The binder covered a mostly helical surface of its target, a Double-GTPase 1 domain-containing protein from Burkholderiaceae. Methionine, proline, valine and aromatic side chains formed a hydrophobic patch there, bordered by glutamines, asparagines and charged residues. All structures and binding effects described here were inferred by computation, not observed in experiments.

Target sequence: MTQKLVIAGMPDSGKSTFIIALRHLLISQDVATQLRASRLSASEKHLNKLEQKWLACEPLKRTEQLEEEWVSFFVVKDGDATEAQIVLPDFSGEAFRRPAATGNCSTETARMLAELDGMLLFTNADRGADDVRLEALDVLADDATDTDGDASKSEDASHQDTSRNDESDDRSASELSVPFDPINMPEEPLVVELLQILNRRPRIPTKRSLAVIVSAWDAVEDSGMSPTQWLELHRPMLWQYLENNADLWEIRVYGVSAQGGKLPEEKSALQAKVPGQRVQIVGHNAHPHDLTAPIDWLMTSSGSPGT

Starting minibinder, 68 residues: MKPEEGFTYYSRAKTKESVLKSIEVLAEKYGPYLRMIYTPDLLKEFSEEDLKEMRKLAEKYGVELIIE

A model of the two together, with the target as the first chain:
Amino acid sequence: MTQKLVIAGMPDSGKSTFIIALRHLLISQDVATQLRASRLSASEKHLNKLEQKWLACEPLKRTEQLEEEWVSFFVVKDGDATEAQIVLPDFSGEAFRRPAATGNCSTETARMLAELDGMLLFTNADRGADDVRLEALDVLADDATDTDGDASKSEDASHQDTSRNDESDDRSASELSVPFDPINMPEEPLVVELLQILNRRPRIPTKRSLAVIVSAWDAVEDSGMSPTQWLELHRPMLWQYLENNADLWEIRVYGVSAQGGKLPEEKSALQAKVPGQRVQIVGHNAHPHDLTAPIDWLMTSSGSPGT
Amino acid sequence: MKPEEGFTYYSRAKTKESVLKSIEVLAEKYGPYLRMIYTPDLLKEFSEEDLKEMRKLAEKYGVELIIE
Repeated sequence: MTQKLVIAGMPDSGKSTFIIALRHLLISQDVATQLRASRLSASEKHLNKLEQKWLACEPLKRTEQLEEEWVSFFVVKDGDATEAQIVLPDFSGEAFRRPAATGNCSTETARMLAELDGMLLFTNADRGADDVRLEALDVLADDATDTDGDASKSEDASHQDTSRNDESDDRSASELSVPFDPINMPEEPLVVELLQILNRRPRIPTKRSLAVIVSAWDAVEDSGMSPTQWLELHRPMLWQYLENNADLWEIRVYGVSAQGGKLPEEKSALQAKVPGQRVQIVGHNAHPHDLTAPIDWLMTSSGSPGT
Repeated sequence: MKPEEGFTYYSRAKTKESVLKSIEVLAEKYGPYLRMIYTPDLLKEFSEEDLKEMRKLAEKYGVELIIE
């Protein structure tokens, strides 16, 4: 029996780095893992290229993310006939677009949602309060790099004290009066809408398992917070939804650093480690470096539907 | 409001504290774009004063509050 586990999250939420690091662990076995590969996916050439960049401690460019092509892994638990397929669908951001703005789900998305046994949901700890529309962020970054070329764009932004605001785009986007666009909705409403779609409609709700992966955990690990405490503090809408819907979602929250540190600042230190030992995971007594731990939990929870 | 003009939150909160907290947390950031749906069964322990407080809080932030 093969369970289907889906990876979901906004663009740049750390999904690609996680998949690359996970693939390294499953193939190299340079650290102990609770799960092992049962078979490999067909997308090996692209993954091999990205793994070489990860091994060399080179950051992935935005154009190198896995979101353009679906990827899957098959894993098994030792001494158990249960297999899981971990799927990253080719959503190119569509999984997090509102159904009303893009129409209903595609046939492929509807099939995936119907077959889903569990989910890994990624949110990036190295992003501030996440009210910034991700597509607007790319535009703001381009504007910043192009400011020297046209400083005479007379925005008369007199009395706009942008120097007091951190350059976090949360506040800038709101103060720029960007019209609400359902496609550019902030992360938390989009994620909550997805979760509601998964549990909505006249079907008997079945409690499902959700592993929340707080990525880039190395950026916040010195805060002293657990991943669960971090999520409650920094993703309060998502946390409140999960708390109020505990009859529909069984959750765990993990902190993960699939890169192991900031690049390029920590490149030399990371290159000195066995590659699997760069990876960090915290939460729920996960063994050191073992990125299969959330997946192992999802396989156990989904195989026991809690009757 | 039409579905494409905002988003819908189906609340399963059952206590007065959870309900009011949900409205306050969500409405401050998203109020004009937020529709909150409750079922009568979820609110069966609420007094008429509790319901009035809920509706006042939602109206303050422009949240469309629906009990159905």

The binder's first strand laid F7 and Y9 on the hydrophobic patch and hydrogen bonded through its backbone to target Q196. In the following loop, binder R12 paired with target D247. The binder's first helix supplied S22, V25, L26, Y30 and Y33, whose contacts ran from target N244 and Q240 across M237 and P189 to F180.

## Trial 1: position 3

The edit was P to W at position 3, and predicted affinity decreased. The proline, in the binder's opening loop, had made a backbone hydrogen bond to target R98. Tryptophan instead lay against target F180 and P186, the pose shifted, and binder Y33 lost its contact with F180. The indole may simply have traded existing interactions for less useful ones. The starting design remained the incumbent.

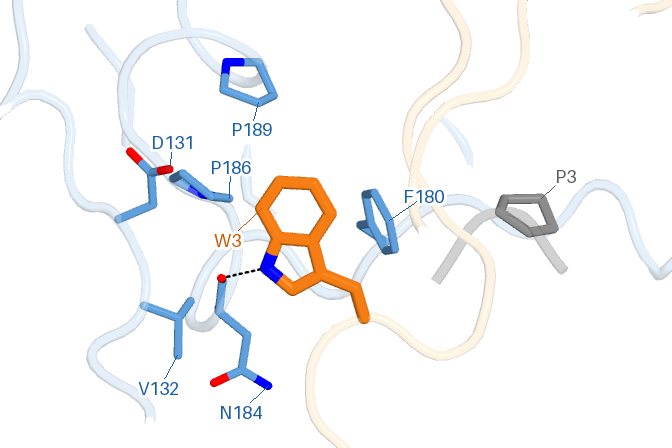
P to W at position 3 near target F180 and P186, with the old binder laid onto the new pose, the old side chain gray, the new one orange and target residues blue. Here and below, any dashes link polar atoms that lie close in one sampled model; the text counts only contacts that most of the models share.

## Trial 2: position 30

Y to E at position 30 scored below the incumbent. From the first helix, the tyrosine had rested on target P189 and M237, whereas glutamate only grazed P186 and M237. A charged side chain was probably a poor substitute for a ring over this nonpolar surface.

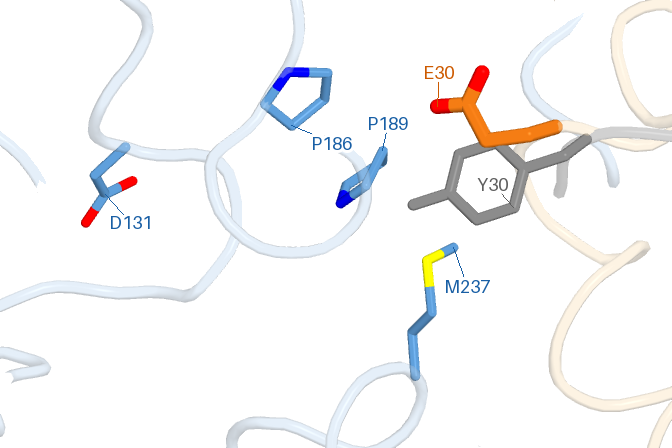
Y to E at position 30, with target D131, P186, P189 and M237.

## Trial 3: position 22

S to Y at position 22 left predicted affinity about unchanged. The helix serine had hydrogen bonded to target Q240 and N244, while tyrosine leaned against Q240. Binder R12 and A13 lost packing, but new hydrogen bonds joined binder R12 to target N245 and binder Y30 to target E188. Gains and losses apparently balanced, and the edit was not kept.

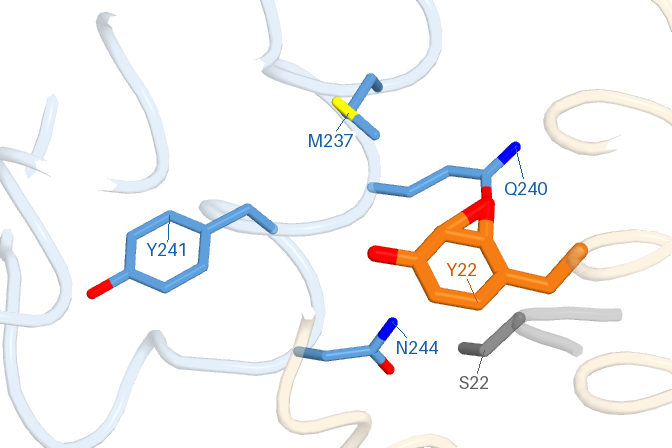
S to Y at position 22, with target M237, Q240, Y241 and N244.

## Trial 4: position 12

With R to E at position 12, predicted affinity decreased. The loop arginine had formed a salt bridge with target D247 and lain along N245 and L248. Glutamate retained only the N245 contact. Binder K14 took up a salt bridge with D247, but this seemingly did not make up for reversing the charge near an acidic residue and losing packing.

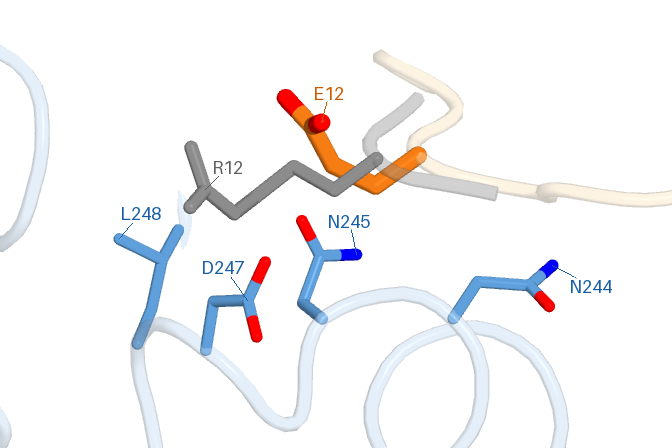
R to E at position 12, with target N245, D247 and L248.

## Trial 5: position 12

R to Y at position 12 scored below the incumbent. Tyrosine touched target N245 but lacked arginine's contacts with D247 and L248. The pose shifted, and binder K14 again paired with D247. Since both a neutral and an acidic replacement fell short, the loss of arginine's own interactions was a likelier explanation than repulsion alone.

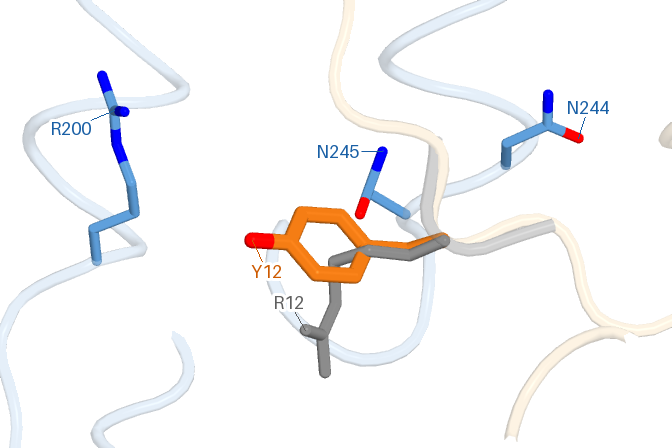
R to Y at position 12 near target R200, N244 and N245, with the old binder laid onto the new pose.

## Trial 6: positions 25 and 33

V to W at position 25 came with Y to F at position 33, and predicted affinity decreased. Both sites were on the first helix. Tryptophan kept valine's contact with target Q240 and added P236, while phenylalanine met target F180 as tyrosine had. Binder R12 gained a hydrogen bond to target N245, and binder A13 came away from target N244. These contacts did not clearly explain the decrease, and neither edit was tried alone.

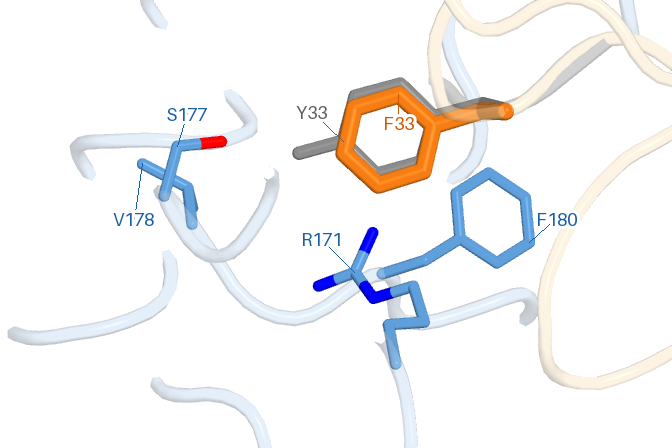
Y to F at position 33 near target V178 and F180, with the old binder laid onto the new pose.

## Trial 7: positions 7 and 9

Together, F to L at position 7 and Y to L at position 9 scored far below the incumbent. Binder F7 had sat against target M185, P189 and M237; in the shifted pose, L7 exchanged M185 for the charged E193. Binder Y9 had pressed on target V192 and Y241, but L9 only brushed them and Q196. The smaller leucines probably left the hydrophobic patch underfilled, although the cost could not be divided between the two strand edits.

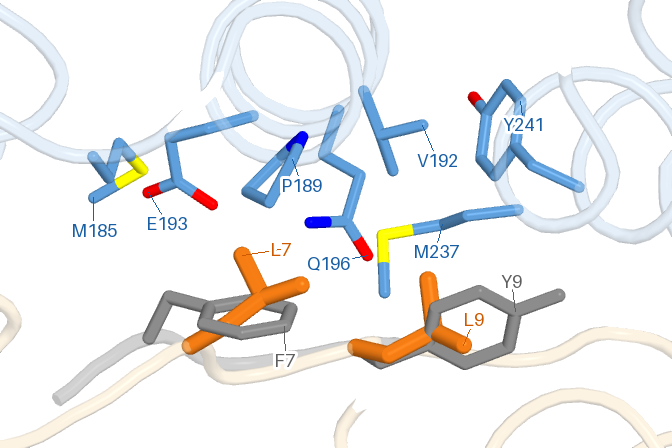
F to L at position 7 and Y to L at position 9, with target M185, P189, V192, M237 and Y241.

## Trial 8: positions 10 and 29

The edits were Y to R at position 10 and K to Y at position 29, and predicted affinity decreased. On the strand, arginine preserved the backbone hydrogen bond to target Q196. However, it placed a positive charge near target R200, with which tyrosine had packed and hydrogen bonded. On the helix, K29 had scarcely reached target E188, whereas Y29 lay against R133, L134 and P236. The pose shifted, and binder Y9 left target V192. Repulsion may have outweighed the added packing, but the edits were not separated.

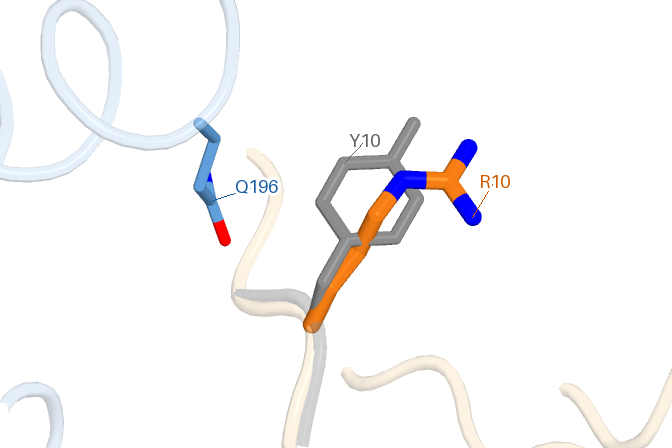
Y to R at position 10 near target Q196, with the old binder laid onto the new pose.

## Trial 9: positions 21 and 30

K to R at position 21, combined with Y to E at position 30, scored below the incumbent. On the helix, arginine turned lysine's marginal contact with target Q240 into packing. Glutamate settled against target P186 and P189 but lost tyrosine's contact with M237. The position 30 edit had already been unfavorable alone, making it the likely cause here, and R21 did not rescue it.

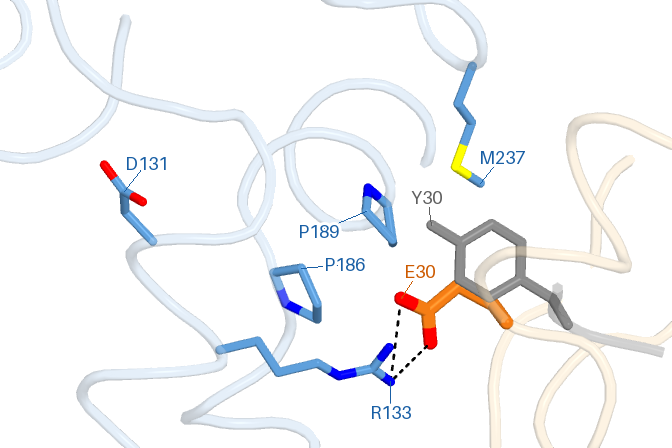
Y to E at position 30, with target R133, P186, P189 and M237.

## Trial 10: position 25

V to T at position 25 scored about level with the incumbent. Threonine, similar in shape to valine, stayed against target Q240 and added a hydrogen bond to it. Binder K21 also gained a salt bridge with target E232. Such polar contacts compete with water, which may explain the lack of net benefit. The starting design was still the incumbent.

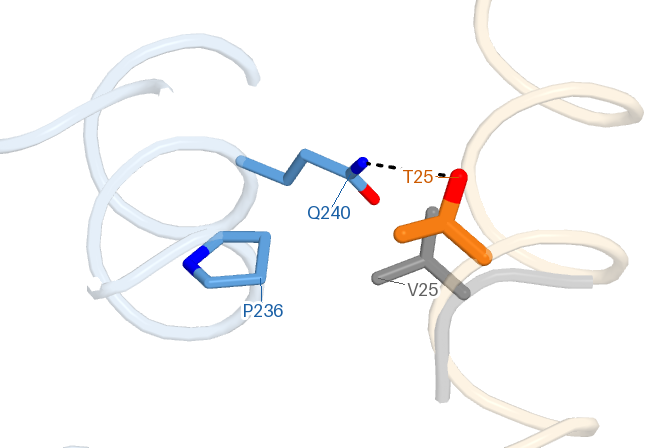
V to T at position 25, with target P236 and Q240.

## Trial 11: position 10

With Y to I at position 10, predicted affinity increased. Isoleucine gave up tyrosine's contacts with target R200, kept the backbone hydrogen bond to Q196 and packed against that glutamine. As the pose shifted, binder F7 gained target R98, L137 and P186 while leaving M237, and binder A13 and Y33 lost packing. Beta-branched side chains suit strands, so isoleucine may have supported this segment without the charge that arginine had brought. This design became the incumbent.

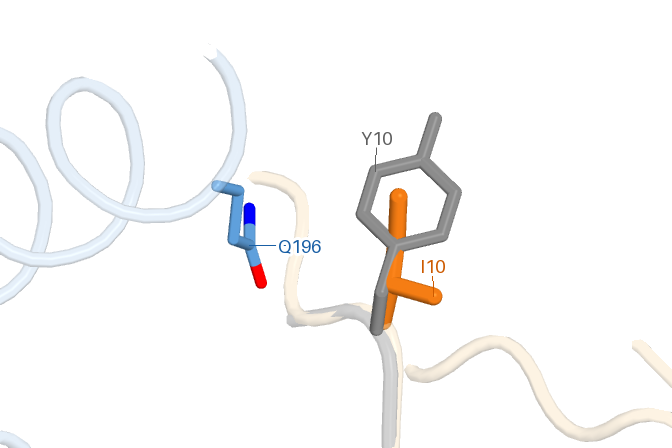
Y to I at position 10 near target Q196, with the old binder laid onto the new pose.

## Trial 12: position 9

Y to F at position 9 scored above the incumbent. Tyrosine had contacted target V192 and Y241, while phenylalanine nestled among M237, Q240, Y241 and N244 in a shifted pose. Binder F7 reached target F180, the I10 backbone bonded to target N245, and binder S11 bonded to target N244. Contacts with target R98 and a backbone hydrogen bond to E193 were lost. Removing the hydroxyl plausibly made the ring easier to bury and let the strand reseat. The edit was carried forward with I10.

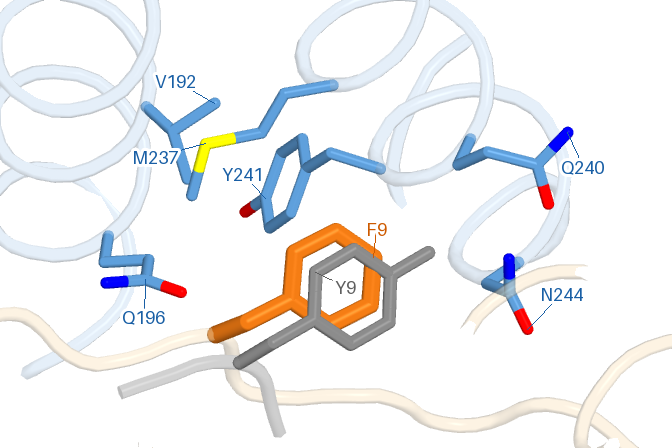
Y to F at position 9, with target V192, M237, Q240, Y241 and N244.

## Trial 13: position 9

After F to I at position 9, predicted affinity decreased. Isoleucine held on to target M237 and Y241 but not Q240 or N244, and binder S11 also lost its packing against N244. New helix contacts from binder L26 and Y30 did not compensate. Consistent with the paired leucines of trial 7, this suggested that the site preferred a broad ring to an aliphatic side chain. F9 stayed.

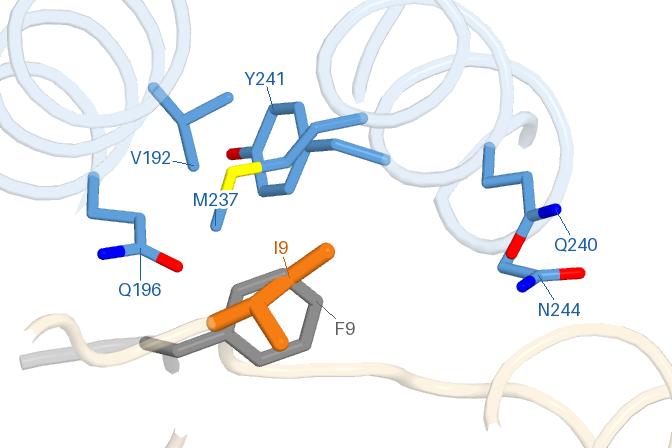
F to I at position 9, with target M237, Q240, Y241 and N244.

## Trial 14: positions 1 and 40

M to G at position 1 came with P to K at position 40, and predicted affinity increased. Neither loop position had a persistent contact with the target before or after. The only interface change was the loss of a hydrogen bond between binder Y30 and target E188, so the contacts did not explain the gain. Neither edit could be credited alone, and both joined F9 and I10 in the incumbent.

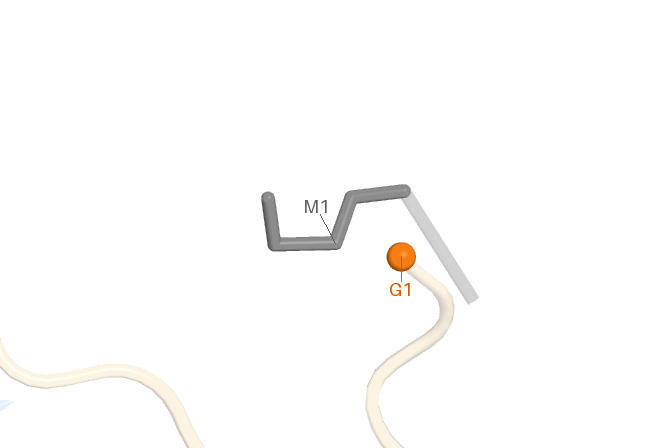
M to G at position 1, with no target residue near enough to be drawn.

## Trial 15: position 11

S to Y at position 11 scored far below the incumbent. The strand serine had fitted against target N244 and hydrogen bonded to it. With tyrosine, the binder could not be placed reliably on the target, leaving no new contacts to interpret. One possibility was that the ring was too bulky for this close approach. The edit was dropped.

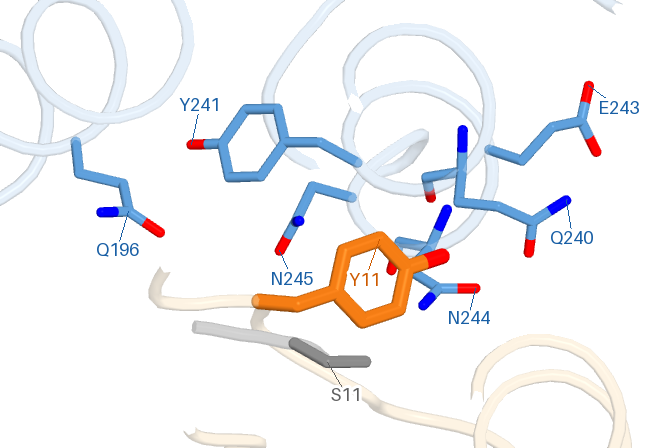
S to Y at position 11 near target Q240, N244 and N245, with the variant laid onto the earlier design's pose.

## Final design

The best design was that of trial 14, which scored far above the start and had a confidently predicted interface. It carried M to G at position 1, Y to F at position 9, Y to I at position 10 and P to K at position 40.

Final sequence: GKPEEGFTFISRAKTKESVLKSIEVLAEKYGPYLRMIYTKDLLKEFSEEDLKEMRKLAEKYGVELIIE

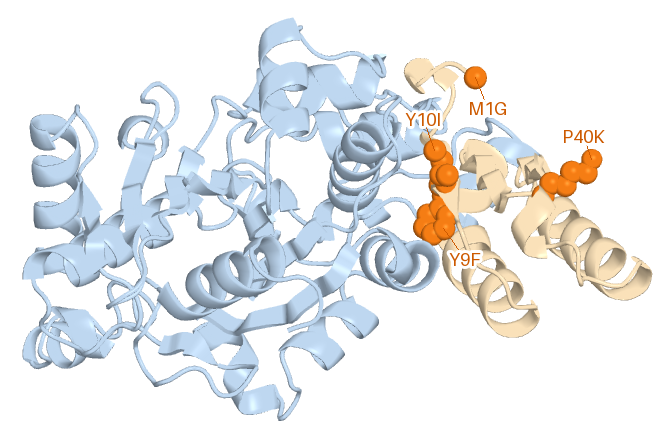
The whole final complex, with the target pale blue, the binder pale orange and the side chains that differ from the start as orange spheres.

## What this target wanted

The predictions favored an interface built around the binder's first strand, with backbone hydrogen bonds from positions 8 and 10 to target Q196, and from 10 and the loop position 12 to target N245. Phenylalanine did best at position 9, against target M237, Q240 and Y241. Binder F7 covered target F180, M185, P189 and M237, though its ring was never tested alone. Uncharged, beta-branched isoleucine was preferred at 10, small polar serine at 11 beside target N244, and arginine at 12 for target D247 and L248.

On the helix, the predictions favored keeping Y30 over target P189 and M237, with binder L26 and Y33 completing the hydrophobic cover. Tyrosine at 22 and threonine at 25 were tolerated without benefit.

The modelled results argued most strongly against tyrosine at 11 and against replacing the rings at 7 and 9 together with leucine. They also disfavored isoleucine at 9, glutamate at 30, tryptophan at 3, loss of the arginine at 12 and, less certainly, positive charge near target R200. Added contacts alone were not a dependable guide to higher predicted affinity.